# Fitting an antibody to a bacterial response regulator

A surface that mixes greasy side chains with charged ones poses a chemical problem: a binder must cover the nonpolar parts without burying a charge that has no partner. The target here, a bacterial response regulator, presented such a surface to an antibody Fv. All structures and binding outcomes below were computed, not measured.

Target sequence: MIVEDELLLADHVTEAVHAMGLDPVGPVGTLEAAIALAETQHLDGALLDVRLRRGMRVYPVVEILWRRRIPFCFMTAYSDDQIEGMPAEAVLRKPLALPALHQAVQALLDQ

Starting design: VH: QVQLVESGGGLIQPGGSLRLSCAVSGFTGGFSVMTWVRQAPGKGLEWVSVIFLDIMRNYADSVVGRFTISRDNSKNTLYLQMNSLRAEDTAVYYCASMVIDLPTGEIKSYWGQGTLVTVSS VL: DIQMTQSPSTLSASVGDRVTITCRASQSIDDYLAWYQQKPGKAPKLLIYDASKLASGVPSRFSGSGSGTEFTLTISSLQPDDFATYYCQQQYSINKITFGQGTKVDIK

Modelled complex:
Amino acid sequence: MIVEDELLLADHVTEAVHAMGLDPVGPVGTLEAAIALAETQHLDGALLDVRLRRGMRVYPVVEILWRRRIPFCFMTAYSDDQIEGMPAEAVLRKPLALPALHQAVQALLDQ
Amino acid sequence: QVQLVESGGGLIQPGGSLRLSCAVSGFTGGFSVMTWVRQAPGKGLEWVSVIFLDIMRNYADSVVGRFTISRDNSKNTLYLQMNSLRAEDTAVYYCASMVIDLPTGEIKSYWGQGTLVTVSS
Amino acid sequence: DIQMTQSPSTLSASVGDRVTITCRASQSIDDYLAWYQQKPGKAPKLLIYDASKLASGVPSRFSGSGSGTEFTLTISSLQPDDFATYYCQQQYSINKITFGQGTKVDIK
């Protein structure tokens, strides 16, 4: 599942996942759409922007994924304090280089 | 392997402040939910606060505005800052962790031994 | 908030008895329920997660059942080591994790 509200980045991540031979779910850019997918879809992993539009945080989606035992990785800006309390391997810093994105997706699937 | 050790409890007067610490060792990656849970003498378990991935913090209504949960990953330590303490805050305070073992889906639960906080004149 | 209500508050039973403890949630929590055992002066110990799954190292005489709003912990043959207080905990919403009020099991 891909949760990102910036269209160009969402398309970039989606294309990269597809190029790895995987089936992308989403992308979605709103909290409500992400909740709906996280509750209903069969998911092997998720890539989540830490912040959504209007400063809304993605944590309600994270709660669902944690409850469902679905592994996830955050996409965040380097300047955000959001990296505190997170394992380094669970965080991708923007701007997203393709090798780092590929490695993160592979780590999710190797769970 | 995983060990949680609370410290910082003691006797304090009403209106005082204490900072509890929970040293975490043996913790292996993944996403954990860290909590503070208290138990007044002869009473049941009461959830106090939660921190999840530094993106979610919440508090029981009885402590909101007075208690603050925080985490220092460089020291692998969870904190509970308790301000404006009241007699009803007297309890053993436990630090607890819930961790999902993603390969198996098993929930593993880790608890410290507890630290006593007594709020009395 | 999701409220958890246990019954009974206390019970007395003999070694070898079948013991049943009930937990009710104020709203559906699917099967996201845990059971804990606590002995005096000690931290709680996880017995059951996901309503019915036995935690590692827990004796097979413990079992859990239920989904939605009603849940049961069963001890098939009570042992002296099972004298304790038992708590249910909802794990559906980790934003406010709530416990039942507890059930004390006294041995006659």

Numbering is sequential along each chain. Antibody residues are marked heavy or light, and all others belong to the target.

In the starting model, the heavy-chain loops lay against helical Y59, V62 and W66, the strand residues F72 and F74, and nearby loops. The light chain met E63, R67 and R69. Each mutant was made from the best design so far and compared with it.

## 1. Heavy L102F

This CDR-H3 mutant was expected to be a stronger binder. Leucine had packed against R69 and P71; phenylalanine kept both and reached I70 and Q111 as the pose shifted. The broader ring probably covered this loop surface better. The substitution was kept.

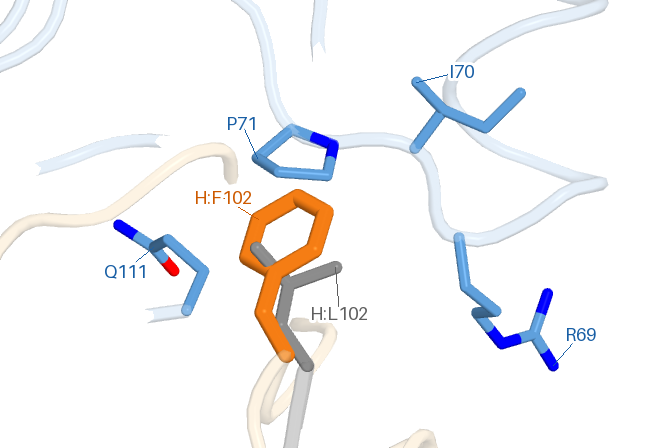
Heavy L102F beside R69, I70, P71 and Q111, with the old side chain gray, the new one orange and target residues blue. These views use one predicted model apiece and draw its polar contacts as dashes; some don't hold up in repeat predictions, and the text doesn't count them.

## 2. Light I94K

The predicted effect was strongly negative. In CDR-L3, isoleucine had rested on E63 and W66 while its backbone hydrogen-bonded to E63. The mutant had no reliable pose. Although lysine might pair with glutamate, this position apparently needed branched, nonpolar bulk more.

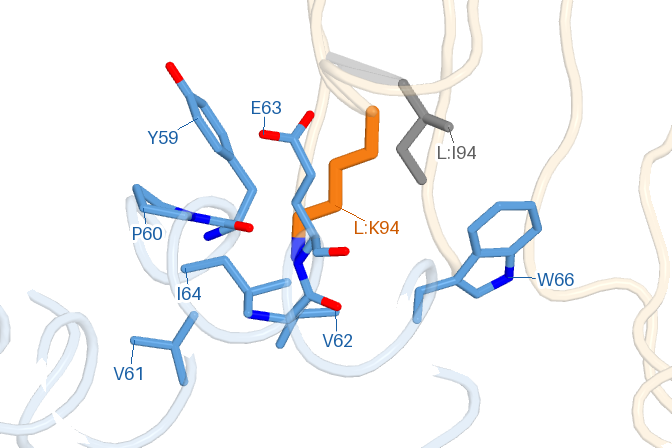
Light I94K laid onto the earlier pose, near Y59, V62, E63 and W66.

## 3. Heavy L53M + heavy G105S

Predicted binding was essentially unchanged. Methionine in CDR-H2 touched F72, F74 and P87, as leucine had. Serine in CDR-H3 preserved the backbone hydrogen bond to R69 and added packing there. Both seemed tolerated, but neither was kept.

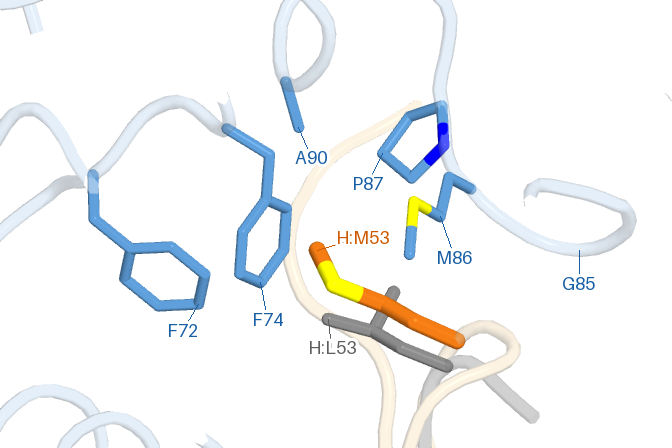
Heavy L53M among F72, F74, M86 and P87.

## 4. Heavy F52Y + light Y32W

This pair was expected to give a weaker binder. Heavy F52 had contacted V62, W66 and F72, and light Y32 had lain against R67. The mutant could not be placed with confidence. A hydroxyl in a greasy patch or an oversized ring could each have been responsible.

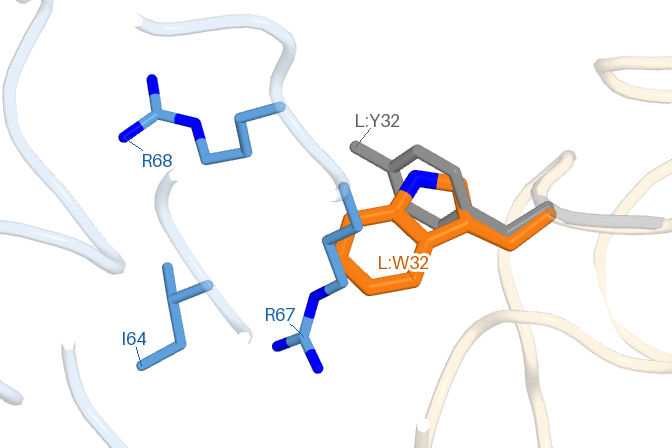
Light Y32W laid onto the earlier pose, near I64, R67 and R68.

## 5. Heavy I55V + light I94G

A much weaker binder was predicted. Heavy I55 had touched V58 and F74, and light I94 had covered E63 and W66. Both substitutions removed nonpolar bulk, and glycine may also have loosened CDR-L3. No dependable pose emerged, and this mutant alone could not separate the two effects.

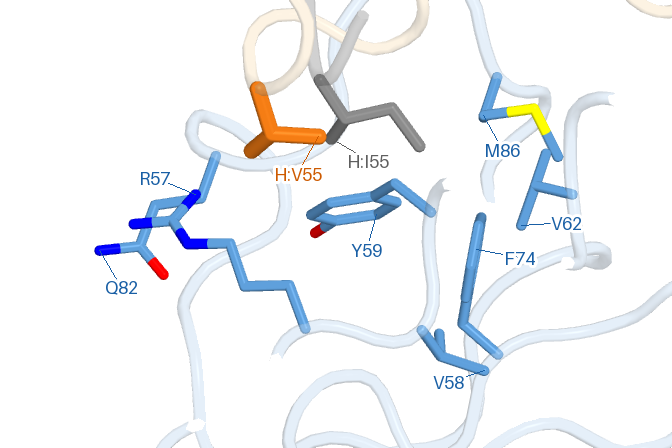
Heavy I55V near V58, Y59, F74 and M86.

## 6. Heavy G30I + light N95F

Here the predicted effect was positive. In CDR-H1, glycine had only grazed P87 and E89, whereas isoleucine packed against both. Light F95 lay on V62 and E63 instead of Y59, retaining the backbone hydrogen bond to E63. Added nonpolar surface at either position may have helped, and both substitutions were carried forward.

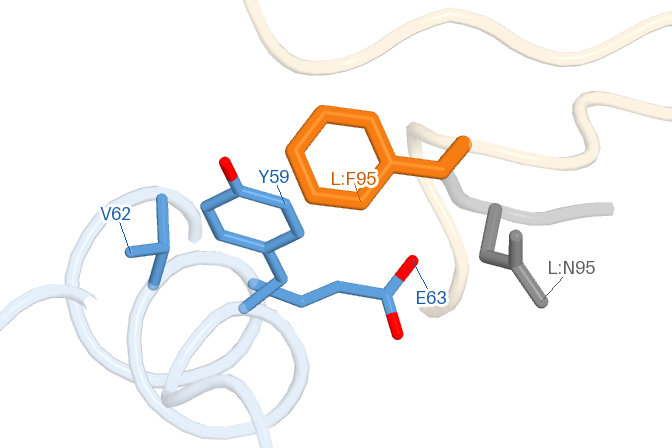
Light N95F beside Y59, V62 and E63.

## 7. Heavy F31Y

The predicted effect was neutral. Tyrosine preserved this CDR-H1 residue's packing on P71 and F72 and its backbone hydrogen bond to W66, and added a hydrogen bond to the F72 backbone. That bond perhaps only repaid the cost of taking the hydroxyl out of water. Phenylalanine stayed.

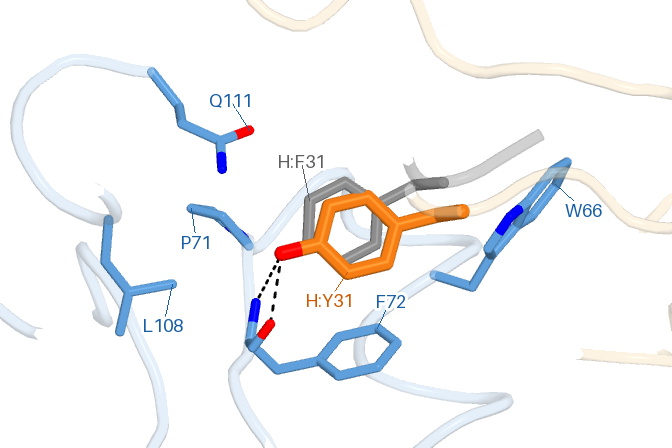
Heavy F31Y near W66, P71 and F72.

## 8. Heavy I55V

On its own, this substitution was expected to make a stronger binder. Isoleucine had by now been touching Y59 and M86; valine touched G85 and M86, while heavy L53 gained M86 and heavy D54 gained P87. The shorter side chain probably let CDR-H2 settle against the target loop, and it was kept. This pointed to light I94G as the liability in mutant 5, although the background had since changed.

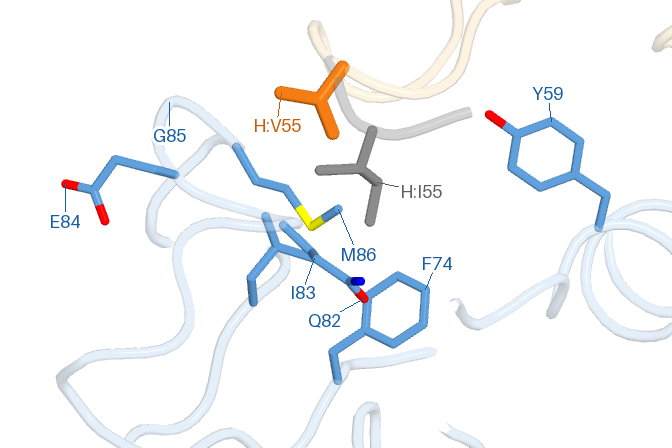
Heavy I55V near Y59, F74, G85 and M86.

## 9. Heavy F102D

The mutant was expected to be a far weaker binder. The ring that had covered R69, P71 and Q111 was gone, and no convincing pose remained. Despite the nearby arginine, a small carboxylate seemed a poor replacement for broad nonpolar contact.

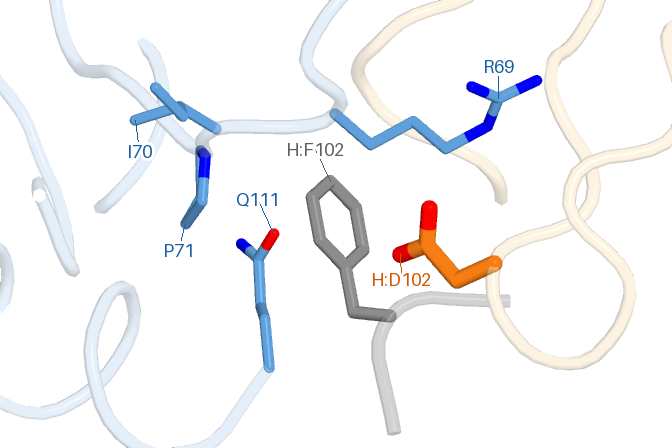
Heavy F102D beside R69, I70, P71 and Q111.

## 10. Light Y49P

The predicted effect was negative. This framework tyrosine had only brushed R69, and proline made no consistent target contact, so the contacts explained little. Proline may have distorted the backbone next to light D50, the salt-bridge partner of R69.

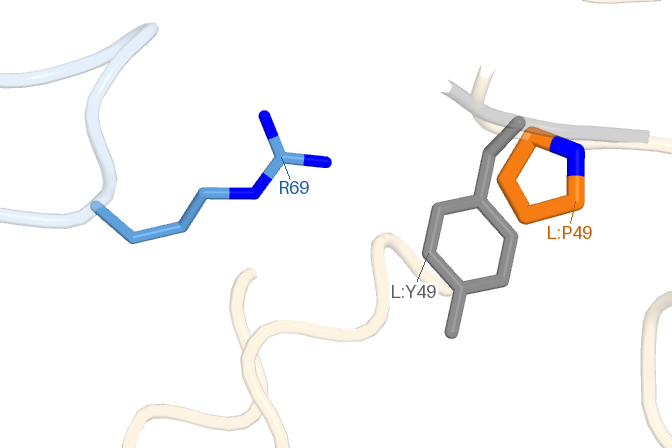
Light Y49P near R69.

## 11. Light Y92E + light S93R

Together these CDR-L3 substitutions had a large negative predicted effect. Light Y92 had packed on R67 and hydrogen-bonded to it through backbone and side chain, while light S93 had hydrogen-bonded to E63. The new charges looked complementary, yet no reliable pose was found. The fit of the original side chains probably mattered more than charge matching.

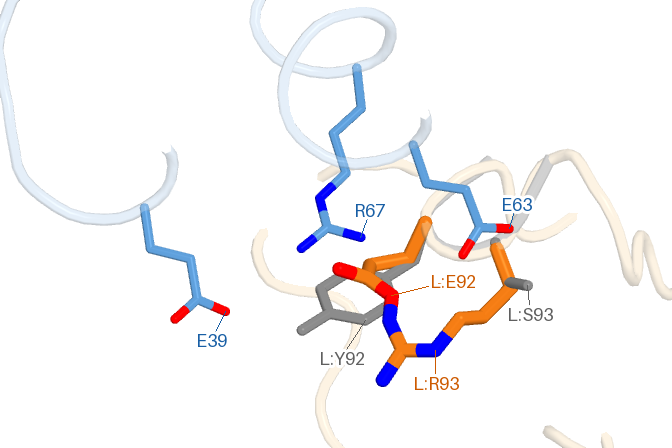
Light Y92E + light S93R laid onto the earlier pose, near E39, E63 and R67.

## 12. Heavy G105W

A weaker binder was expected. Tryptophan packed against R69, but the backbone hydrogen bond to that arginine disappeared, as did its contact with heavy F102. Since serine had been tolerated, bulk was the likely problem.

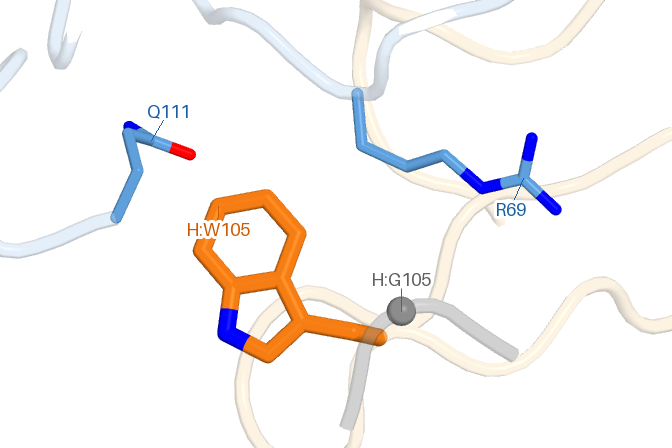
Heavy G105W near R69 and Q111.

## 13. Heavy M56I

This CDR-H2 change had a negative predicted effect. Methionine had spanned Y59, V62 and F74, but isoleucine fell short of F74. Heavy D54 also lost P87 and heavy V55 lost G85, although heavy N73 gained a hydrogen bond to the G85 backbone. The pocket seemed to prefer a long, unbranched side chain.

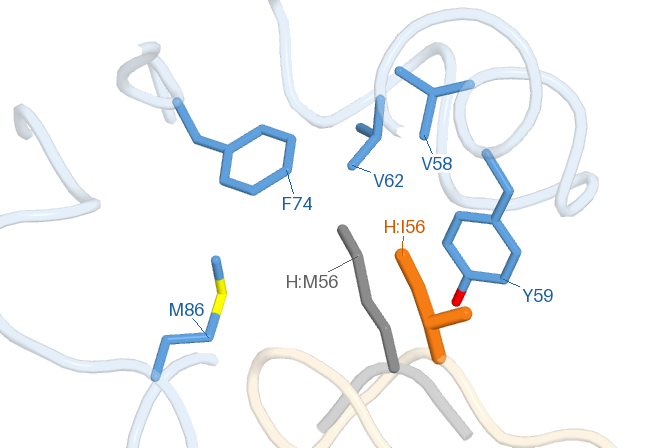
Heavy M56I near Y59, V62, F74 and M86.

## 14. Heavy L53M + light Y32K

The combination was expected to be a weaker binder. Methionine kept leucine's contacts and added A90. In CDR-L1, lysine still packed on R67 and hydrogen-bonded to its backbone, but brought a positive charge close to R69. Heavy F31 and heavy F52 lost their interactions with W66. Lysine was the likelier cause, since heavy L53M had appeared harmless in mutant 3.

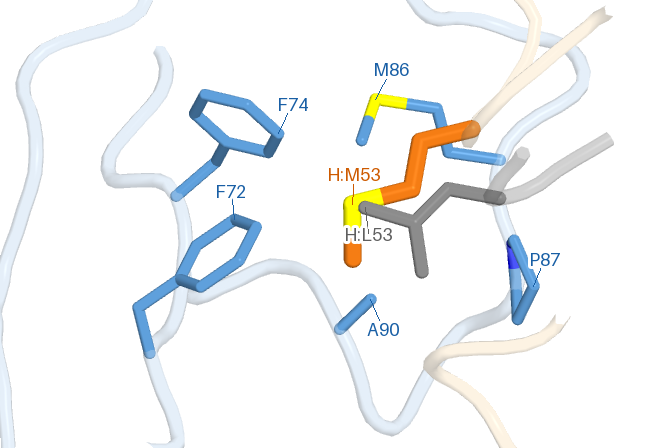
Heavy L53M among F72, F74, M86, P87 and A90.

## 15. Heavy R57L + light Y32R

The predicted effect was sharply negative. Heavy position 57 hardly met Y59 with either side chain. Light R32 traded packing on R67 for a hydrogen bond to its backbone and pressed against the like-charged R69. Heavy F31 and heavy F52 again lost their hold on W66. Charge repulsion was plausible, though heavy R57L may have contributed.

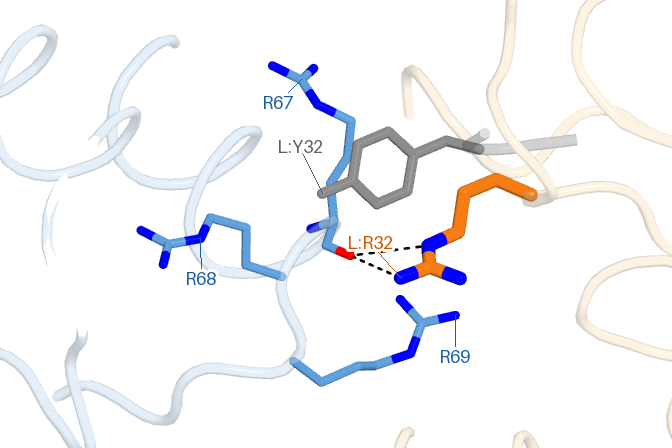
Light Y32R beside R67, R68 and R69.

## 16. Heavy M56E + light S93G

This mutant was expected to be a much weaker binder. Glutamate formed a salt bridge with the target's R57 and still touched Y59, but gave up V62 and F74. Glycine lost serine's hydrogen bond to E63. The new ion pair apparently could not offset these losses, whose separate costs remained unknown.

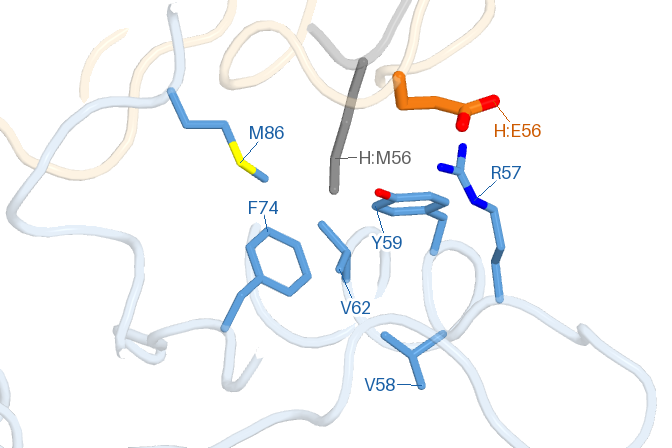
Heavy M56E near the target's R57, Y59, V62 and F74.

## 17. Heavy F31I

The predicted effect was negative and large. Isoleucine made only slight contact with F72, losing both P71 and the backbone hydrogen bond to W66. Because tyrosine had served as well as phenylalanine, the position appeared to need an aromatic ring rather than hydrophobicity alone.

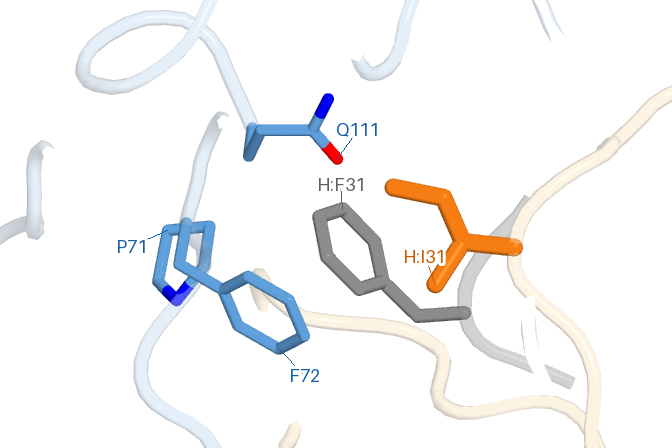
Heavy F31I near P71, F72 and Q111.

## What this target wants from a binder

The best design overall was mutant 8, carrying heavy G30I + heavy I55V + heavy L102F + light N95F. It was expected to be a much stronger binder than the starting design, with moderate confidence in its modelled interface.

Final design: VH: QVQLVESGGGLIQPGGSLRLSCAVSGFTGIFSVMTWVRQAPGKGLEWVSVIFLDVMRNYADSVVGRFTISRDNSKNTLYLQMNSLRAEDTAVYYCASMVIDFPTGEIKSYWGQGTLVTVSS VL: DIQMTQSPSTLSASVGDRVTITCRASQSIDDYLAWYQQKPGKAPKLLIYDASKLASGVPSRFSGSGSGTEFTLTISSLQPDDFATYYCQQQYSIFKITFGQGTKVDIK

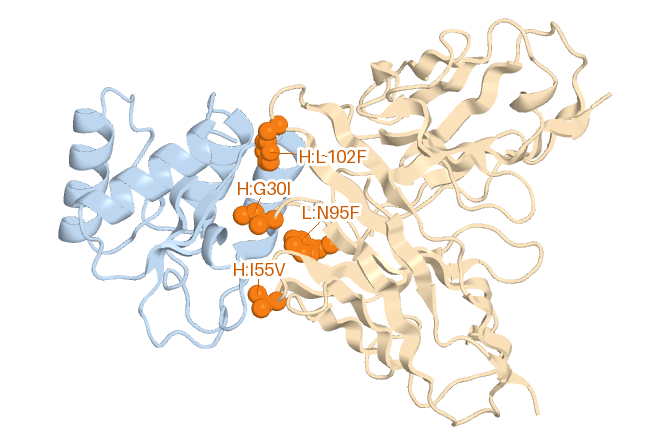
The final complex, with the target pale blue, the binder pale orange and side chains that differ from the start as orange spheres.

The predictions favored well-fitted nonpolar cover around V62, W66, P71, F72 and F74. That meant aromatic rings at heavy 31 and heavy 102, a long methionine at heavy 56, a compact valine at heavy 55 and a branched isoleucine at light 94. Heavy I30 and light F95 were favored as a pair. Heavy F52 and leucine or methionine at heavy 53 completed the patch.

Along the charged edge, the preferred designs kept light Y32 and light Y92 on R67, light S93 on E63 and light D50 on R69. A small residue at heavy 105 preserved the backbone hydrogen bond to R69.

The predictions disfavored positive charge at light 32, bulk at heavy 105 and proline at light 49. Above all, they argued against trading a well-packed side chain for a charged one, even with an opposite charge nearby.